# Reading a Glutamate-Rich Docking Surface, One Mutation at a Time

The most distinctive residue in this binding site is a tryptophan on a β-strand, in a neighborhood rich in glutamates. A binder here has to deal with an aromatic surface and a good deal of negative charge at once.

The target is the TubC N-terminal docking domain-containing protein from Caldalkalibacillus. The binder is a 94-residue helical miniprotein. Structures and outcomes alike are computed, not measured: each effect reported below rests on how a structure prediction model rated the interface.

Target sequence: MPDVADIIQQYTHMGYVLKTDGFRLGVPKQMPREQAELLFQHKREVIAHLCDRQAKQAGFVIGVPGEIYFATVRRAIGYEMTVYMERQETTWQVWRETYTKGKPTATKDIYKGTSFTTALQKAIRYIQAVRR

Starting binder sequence: PLEELREIAEFFRERGRRFGELYSILENFIETPSARAKFRYFDGLLRYAGRYYPDDRRLRRLIDEAEERATRRNIARELLRVLEYFVERVRREE

Folding the sequences together gives this model.
């Protein structure tokens, strides 16, 4: 089984930009057909790797590759908030939970939509607003 | 079940290679605070099983059944049942 991470790294080094909304994979037109077909043959793993990379760069922990990402903000001693990004069947959902002394206290939905990039932006902006 | 889960995580970490992925799944489960998010780790286990044990239908059934039985109170124990099968399988392959 080919190592998807190595393939993506090789193509990125060659200048190919791969894109995803978390459900579909976009490749550039100039990519050779054989190479594009290899990526689509492993589409789910390629999508997961691309989402993982973007989430990790934004400071999220990868919980379940391609499915769950989270980032925790400590509001005060014993008061934490964790923002989650969750891939559902057709949507990305962003929500947060708050914790007092490690026990959950409240849940709030932040975003539900079809684009990973939008979900990530909403999650980041929410975290930034809370840190103020 | 946290102590048992950490022992199993170490079992996989010591064996490296593809078992590093199982180690990561388990460590991230332990560190995930949300019960809602913890349920999604069964999807991670299903994907792992499909990749490395595609012909093991009992394993897939165990994961599906564990997910169906899981509640907020017992999710770690249900995950442990699946991981014990993985440990037994790995020991027999050695």
């Amino acid at each position: 089984m080919p190592d998807v991470a190595d393939i993506i790294q090789q193509y990125t080094h060659m200048g190919y930009v791969l894109k995803t909304d978390g459900f579909r994979l976009g490749v550039p037109k100039q990519m050779p057909r054989e190479q594009a077909e290899l990526l689509f043959q492993h589409k789910r793993e390629v999508i997961a790797h691309l989402c993982d990379r973007q989430a990790k760069q934004a400071g999220f922990v990868i919980g379940v590759p391609g499915e769950i990402y989270f980032a925790t903000v400590r509001r005060a001693i014993g008061y934490e908030m964790t923002v989650y990004m969750e891939r559902q069947e057709t949507t990305w959902q962003v929500w947060r939970e708050t914790y007092t002394k490690g026990k959950p206290t409240a849940t709030k939905d932040i975003y539900k939509g079809t684009s990973f990039t939008t979900a990530l932006q909403k999650a980041i902006r929410y975290i930034q607003a809370v840190r103020r | 079940p946290l102590e048992e889960l950490r022992e199993i995580a170490e079992f996989f970490r010591e064996r490296g290679r593809r078992f590093g992925e199982l180690y990561s799944i388990l460590e991230n489960f332990i560190e995930t605070p949300s019960a809602r998010a913890k349920f999604r780790y069964f999807d991670g286990l299903l994907r792992y099983a499909g990749r490395y044990y595609p012909d093991d239908r009992r394993l897939r059934r165990l994961i599906d059944e564990a997910e169906e039985r899981a509640t907020r109170r017992n999710i770690a124990r249900e995950l442990l049942r699946v991981l014990e099968y993985f440990v037994e399988r790995v020991r027999r392959e050695e």

The tryptophan is target Trp95, and its acidic neighbors include Glu67, Glu86 and Glu97. In the starting model, the binder meets them mainly through helix 3, where Arg36 and Arg40 reach the glutamates and Tyr41 covers target Gly63 and Val64. Asn28 on helix 2 and the loop at residues 32–34 complete the contact. This design is the first reference, and each variant is compared with the best design up to that point.

## 1. p.Thr32Gln, p.Ser34Thr, p.Arg36Tyr and p.Arg40Ile

Two of these mutations were in the loop and two on helix 3. Thr32 only grazed target Phe70 and Tyr84. Ser34 lay against Tyr84, hydrogen-bonded to it through its own backbone, and also bonded to Glu97. Arg36 paired with Glu86, hydrogen-bonded to Gln93 and covered Trp95. Arg40 formed salt bridges with Glu67 and Glu86.

The predicted call was that the four together greatly reduce binding, so the reference stayed as it was. The model could not place this variant reliably, leaving no new contacts to read. Losing two positive charges opposite glutamates is a likely contributor, but the four effects cannot be separated.

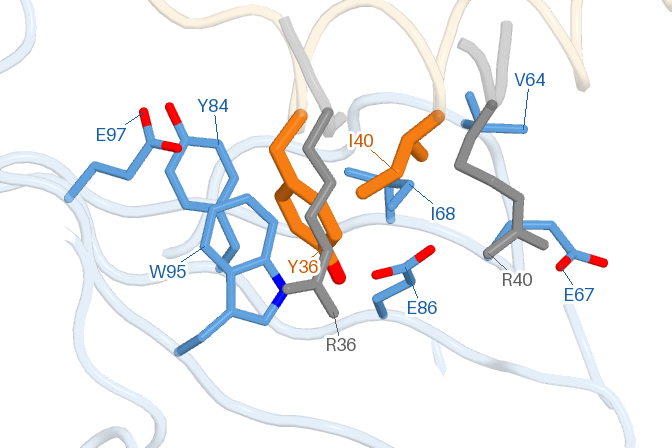
The binder mutations p.Arg36Tyr and p.Arg40Ile laid onto the earlier design's pose, with old side chains in gray, new ones in orange and target residues, including Glu67, Glu86 and Trp95, in blue. These views use one predicted model apiece and draw its polar contacts as dashes; the discussion ignores those that don't recur across predictions.

## 2. p.Asn28Asp

Asn28, on helix 2, used its side chain to hydrogen-bond to the target backbone at Ile62 and Gly63, and it rested against Gly63.

This mutation likely makes a much looser binder than the reference, according to the model, and it was not kept. No dependable arrangement emerged for Asp28. The two side chains are close in size, so the probable trouble is the swap of a neutral amide for a negative charge on an already acidic surface.

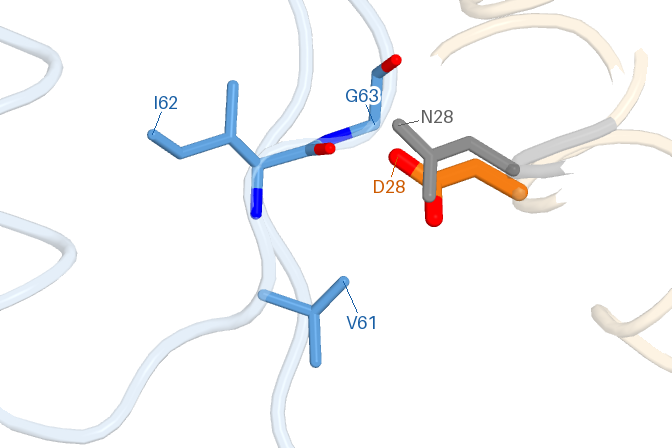
The binder mutation p.Asn28Asp laid onto the earlier design's pose, near target Val61, Ile62 and Gly63.

## 3. p.Tyr41Leu

Tyr41 sits on helix 3, where its ring lay over target Gly63 and Val64.

The predicted change in binding was a large decrease, and Tyr41 remained in the reference. The interface could not be modelled with confidence. Leucine is greasy but lacks both the aromatic ring and the hydroxyl of tyrosine; this variant alone does not show which of the two was missed.

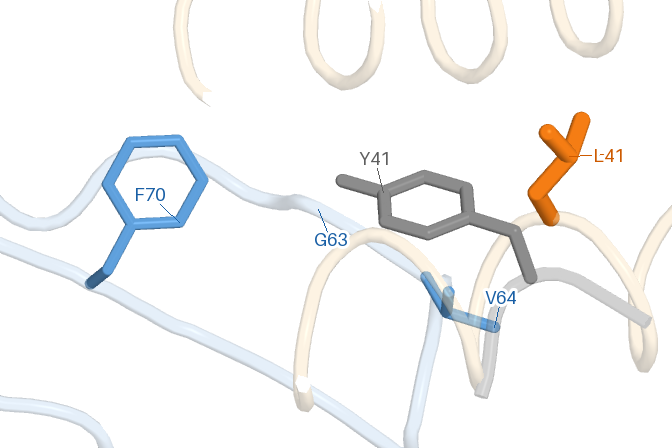
The binder mutation p.Tyr41Leu laid onto the earlier design's pose, with target Gly63, Val64 and Phe70.

## 4. p.Ser34Phe, p.Arg36Ile, p.Gly44Met and p.Arg51Ile

This variant replaced Ser34 and Arg36, with their polar contacts to target Tyr84, Glu97, Glu86 and Gln93, by hydrophobic residues. Further along helix 3, Gly44 came just within reach of target Val64, and Arg51 lay against Met1.

The variant showed much poorer predicted binding, and none of its mutations was carried forward. Once more the binder had no trustworthy placement. The loss of Arg36's charge opposite Glu86 may have contributed, but the group gives no way to divide the blame.

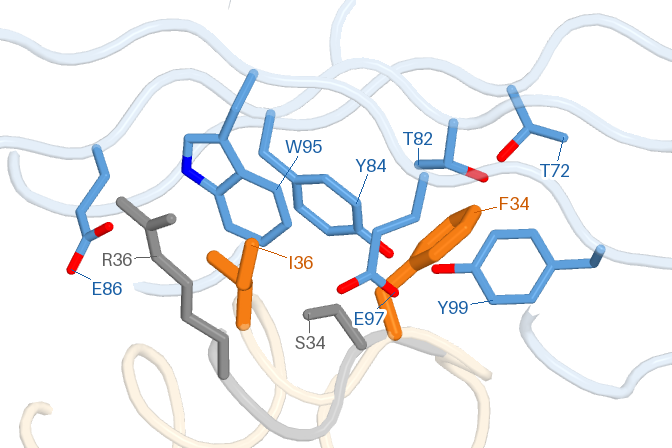
The binder mutations p.Ser34Phe and p.Arg36Ile laid onto the earlier design's pose, with target residues including Tyr84, Glu86, Trp95 and Glu97.

## 5. p.Ala37Trp

Ala37 is a small residue on helix 3, between the loop and the charged positions. It touched target Tyr84.

When evaluated, this binder was predicted to bind more weakly than the reference, a plain loss rather than a large one. Ala37 was retained. Here the pose was readable: Trp37 covered target Ile68, Tyr84 and Trp95 and hydrogen-bonded to Tyr84. The binder shifted, though. Arg17 gained salt bridges with target Asp3 and Asp6, and Glu21 met Pro65, while Asn28 lost its packing against Gly63, Pro33 left Tyr99 and Ser34 lost its backbone bond to Tyr84. The large side chain probably bought its own contacts at its neighbors' expense.

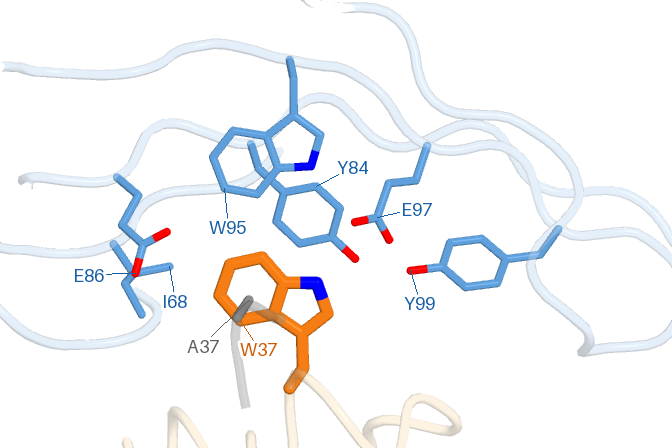
The binder mutation p.Ala37Trp, with target residues including Ile68, Tyr84 and Trp95.

## 6. p.Glu31Arg, p.Pro33Glu, p.Ala37Ser and p.Arg47Leu

Glu31, at the end of helix 2, was only just in touch with target Phe70. Pro33 in the loop rested on Tyr84 and Tyr99, and Ala37 on Tyr84. Arg47, farther down helix 3, paired with Glu67 and hydrogen-bonded to the backbone of Pro65, though it also sat near the positively charged Arg44 of the target.

The prediction for this group was a large reduction in binding, and the reference did not change. The new side chains could not be positioned reliably. Removing Arg47's charge would cost the pairing with Glu67, but with four simultaneous changes that is only one candidate.

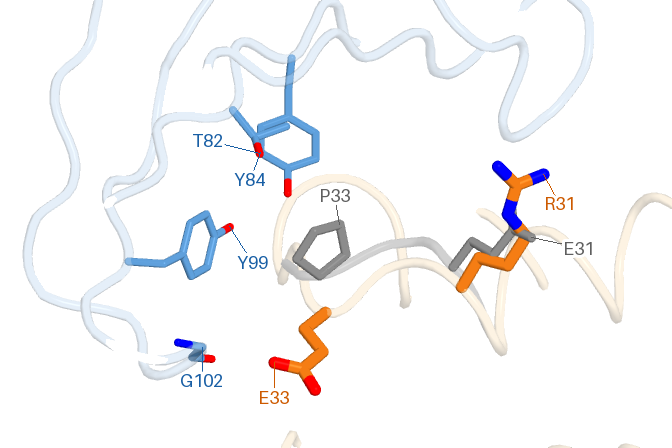
The binder mutations p.Glu31Arg and p.Pro33Glu laid onto the earlier design's pose, with target Thr82, Tyr84, Tyr99 and Gly102.

## 7. p.Thr32Asp

This variant tested loop residue 32 alone. Thr32 made only slight contact with target Phe70 and Tyr84.

Relative to the reference, the mutation likely makes a much looser binder by the model's estimate, so threonine stayed. No reliable contacts could be assigned to Asp32. A plausible reason is that a negative charge is poorly suited to a spot beside two aromatic rings on an acidic target.

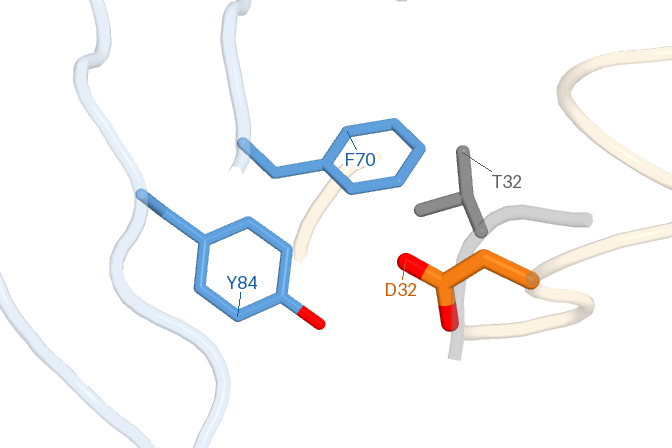
The binder mutation p.Thr32Asp laid onto the earlier design's pose, beside target Phe70 and Tyr84.

## 8. p.Arg36Glu

Arg36 held a salt bridge with target Glu86, a hydrogen bond to Gln93 and packing against Trp95. The mutation reversed its charge.

The predicted change in binding was an increase, and Glu36 entered the reference. The contacts at the position itself do not explain this: Glu36 ended up near target Glu97, a like charge, and Arg36's favorable interactions were gone. The pose also shifted. Ile25 now met Val64 and Pro65, and Asn28 touched Phe70 instead of Gly63, while Ser34 lost its contacts with Tyr84. The gain may come from that resettling rather than from the glutamate.

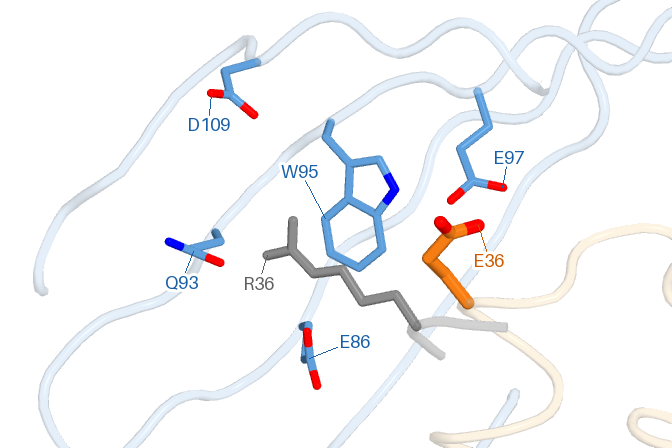
The binder mutation p.Arg36Glu, with target Glu86, Gln93, Trp95, Glu97 and Asp109.

## 9. p.Arg40Lys

In the new reference, Arg40 formed a salt bridge with target Glu86 and lay along Ile68, Glu86 and Trp95.

The variant showed better predicted binding, and Lys40 was carried forward. Lysine kept the salt bridge with Glu86 and the contact with Ile68 but gave up Trp95. Elsewhere, Pro33 lost its contact with Glu80, and Glu36 came close to Glu86. Retaining the positive charge explains why lysine is acceptable here; the contacts do not show why it would be superior.

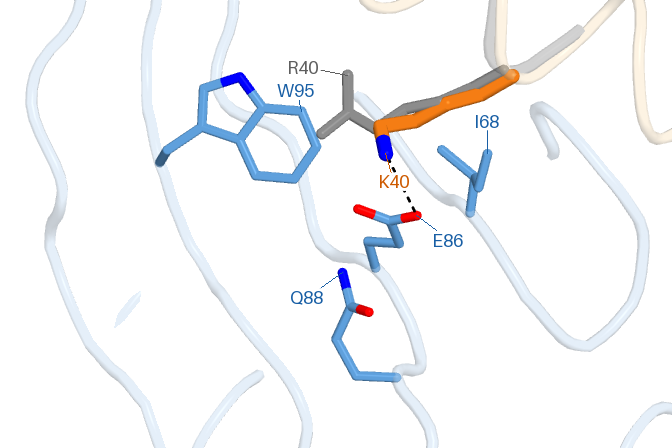
The binder mutation p.Arg40Lys, with target Ile68, Glu86, Gln88 and Trp95.

## 10. p.Tyr41Phe

Tyr41 now covered target Gly63, Val64 and Ile68. The mutation removed only its hydroxyl.

This binder was predicted to bind far more weakly than the reference, and Tyr41 was kept. The model gave no dependable pose for the variant. Tyr41 had no recorded hydrogen bond to the target, so the contacts do not explain so large a loss.

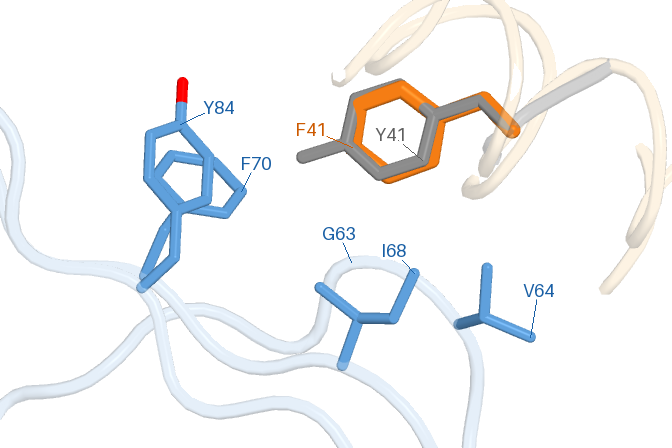
The binder mutation p.Tyr41Phe laid onto the earlier design's pose, with target residues including Gly63, Val64, Ile68 and Phe70.

## 11. p.Pro33His

Loop residue Pro33 rested against target Tyr99, its one remaining contact.

The call for histidine was a large predicted reduction in binding, and proline stayed in the reference. The placement of His33 was too uncertain to interpret, and nothing in the old contacts accounts for the size of the drop.

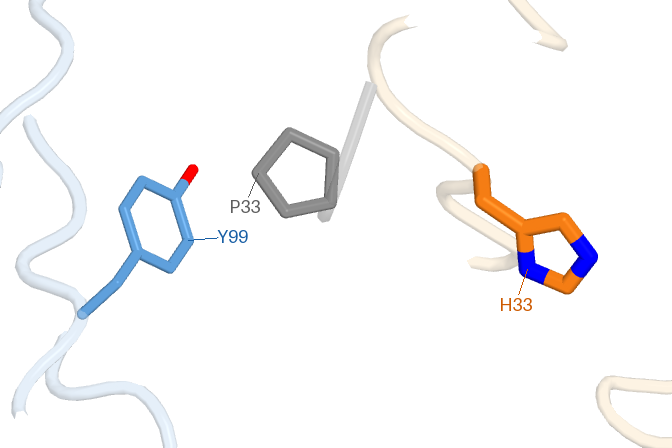
The binder mutation p.Pro33His laid onto the earlier design's pose, near target Tyr99.

## 12. p.Pro33His, p.Glu36Arg, p.Tyr41Phe and p.Asp43Lys

This variant combined the two preceding mutations with two more. Pro33 touched target Tyr99, and Tyr41 covered Gly63, Val64 and Ile68. Glu36 lay against Trp95 but near the like charges of Glu86 and Glu97. Asp43 had no steady contact with the target.

Together, the four likely make a tighter binder than the reference, and all were carried forward. His33 hydrogen-bonded to Glu80 and kept Tyr99. Arg36 recovered Glu86, Gln93 and Trp95, and Phe41 met Gly63, Ile68 and Phe70. Lys43 still touched nothing steadily. Thr32 gained a hydrogen bond to Tyr84, Ser34 returned to Tyr84, and Lys40 reached Glu67. Arg36 replacing repulsion with attraction is a reasonable partial explanation, but the group cannot assign credit.

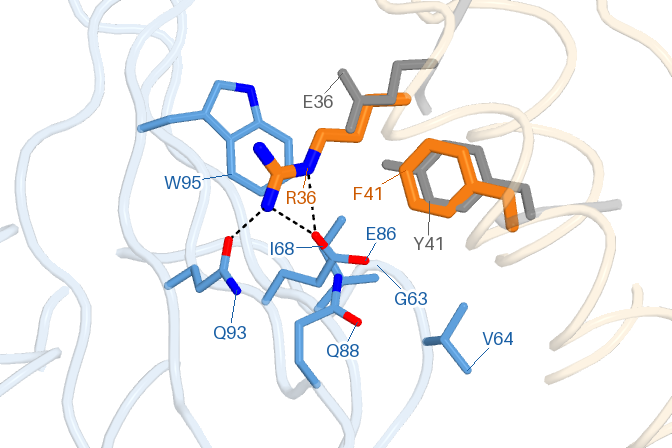
The binder mutations p.Glu36Arg and p.Tyr41Phe, with target residues including Gly63, Ile68, Glu86, Gln93 and Trp95.

## 13. p.Arg47Asp

In this reference, Arg47's only noted neighbor was target Arg44, a like charge.

The predicted change in binding was essentially none, and Arg47 stayed. Asp47 had no steady contact with the target. Relieving a repulsion without forming a new attraction fits a neutral result.

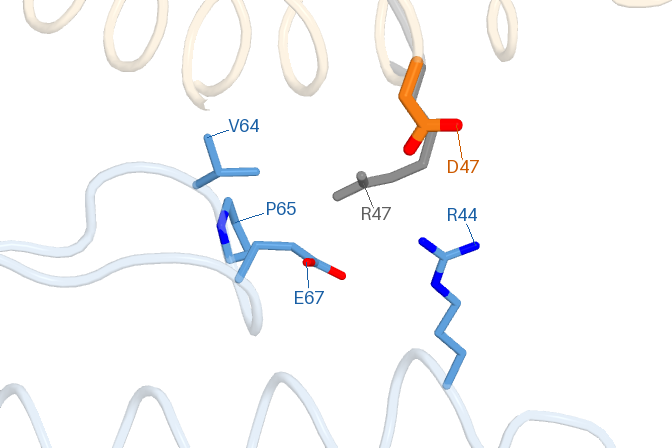
The binder mutation p.Arg47Asp, with target Arg44, Val64, Pro65 and Glu67.

## 14. p.Ile25Trp

Ile25, on helix 2, was in hydrophobic contact with target Val64.

The variant showed much poorer predicted binding, so isoleucine was retained. Trp25 met Pro65 instead of Val64, and His33 picked up a hydrogen bond to the backbone of Gly102. The larger side chain probably fits less well in the space that isoleucine fills.

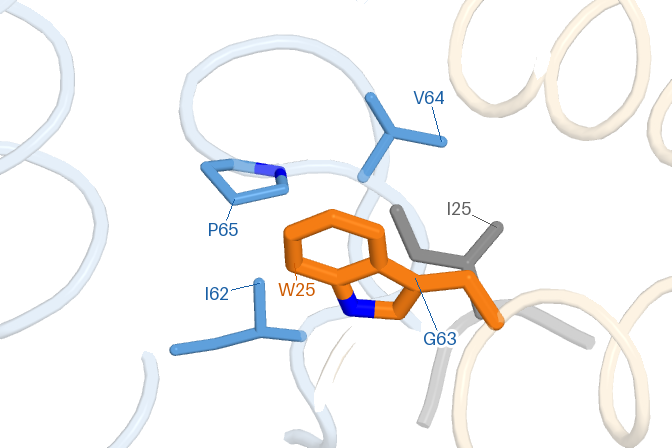
The binder mutation p.Ile25Trp, with target Ile62, Gly63, Val64 and Pro65.

## 15. p.Ala37Leu

Ala37 still made its small contact with target Tyr84.

This binder was predicted to bind far more weakly than the reference, and alanine remained. Leu37 reached Ile68, Tyr84 and Trp95, His33 bonded to the backbone of Gly102, and Phe41 touched Val64. In exchange, Thr32 lost its hydrogen bond to Tyr84, Ser34 its packing there, and Lys40 its contact with Glu67. As with tryptophan, added bulk seems to disturb the surrounding contacts.

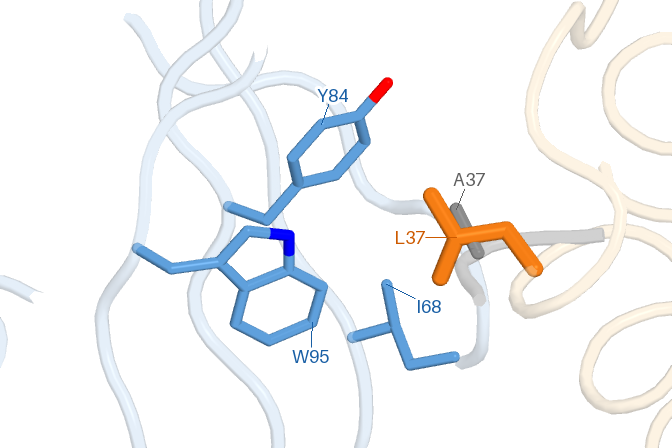
The binder mutation p.Ala37Leu, with target Ile68, Tyr84 and Trp95.

## 16. p.Phe41Tyr

Phe41 covered target Gly63, Ile68 and Phe70. This mutation restored the original tyrosine.

The predicted call was no real effect on binding, and the reference kept phenylalanine. Tyr41 traded Phe70 for Val64. Both residues offer an aromatic ring, which may be what matters in this background.

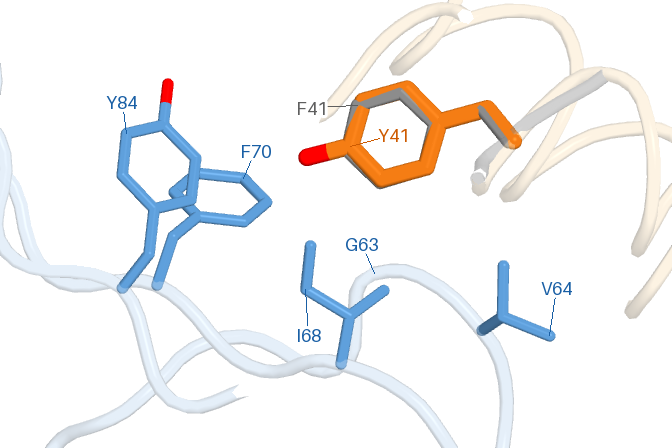
The binder mutation p.Phe41Tyr, with target residues including Gly63, Val64, Ile68 and Phe70.

## 17. p.Asn28Phe

Asn28 hydrogen-bonded to the backbone of target Ile62 and Gly63 and touched Phe70.

The mutation likely makes a binder neither tighter nor looser than the reference, and asparagine stayed. Phe28 lost those hydrogen bonds but covered Val61, Gly63 and Phe70, while Arg36 gained a salt bridge with Asp109. Hydrophobic contact may have compensated for the lost polar ones.

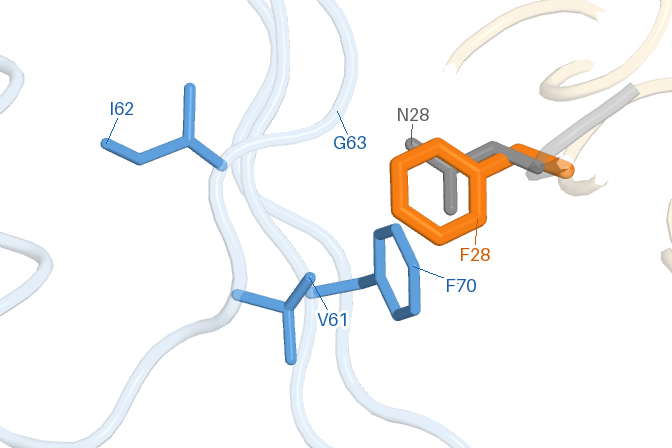
The binder mutation p.Asn28Phe, with target Val61, Ile62, Gly63 and Phe70.

## 18. p.Lys40Tyr

Lys40 formed salt bridges with target Glu67 and Glu86, hydrogen-bonded to the backbone of Arg87 and lay against Ile68.

The predicted change in binding was a large decrease, and Lys40 was kept. Tyr40 touched Glu86 and hydrogen-bonded to Gln88, and Arg36 gained Asp109. Without a positive charge at position 40, both of its salt bridges disappeared, the likeliest cause of the loss.

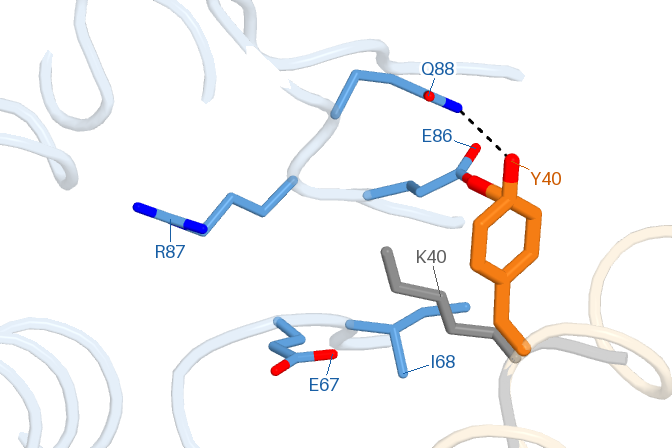
The binder mutation p.Lys40Tyr, with target Glu67, Ile68, Glu86, Arg87 and Gln88.

## The best design and what this target wants

The best design is the four-mutation variant from section 12, which also carries the earlier p.Arg40Lys. It differs from the start at His33, Lys40, Phe41 and Lys43; Arg36 is back to the original residue. Its predicted binding is far better than the starting design's.

Final binder sequence: PLEELREIAEFFRERGRRFGELYSILENFIETHSARAKFKFFKGLLRYAGRYYPDDRRLRRLIDEAEERATRRNIARELLRVLEYFVERVRREE

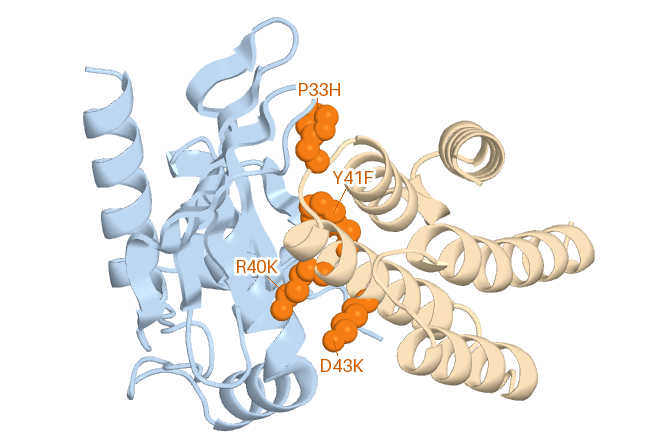
The whole final complex, with the target in pale blue, the binder in pale orange and the side chains that differ from the start as orange spheres.

The predictions favor a positive charge at binder position 40, facing target Glu67 and Glu86. Lysine outdid arginine, and tyrosine lost badly. Arg36 makes matching contacts with Glu86, Gln93 and Trp95, but its value is less certain, since glutamate helped in one background and arginine returned only within a group.

Position 37 should stay small: both tryptophan and leucine gained contacts yet weakened predicted binding. Position 41 favors an aromatic residue over leucine, with tyrosine and phenylalanine equivalent in the final background but not in an earlier one. Position 25 prefers isoleucine to tryptophan against Val64.

At position 28, asparagine's hydrogen bonds or phenylalanine's packing both serve, while aspartate does not. Thr32 should not become aspartate either. Ser34 keeps useful contacts with Tyr84 and Glu97, though its replacements were tried only in groups. His33 can reach Glu80 and Tyr99, but it failed alone and succeeded only in company, so it should be judged with its neighbors. Positions 43 and 47 appear to carry little of the final interface.

Above all, the predictions favor pairing the target's glutamates with positive charge, and avoiding extra bulk where it displaces contacts that already work.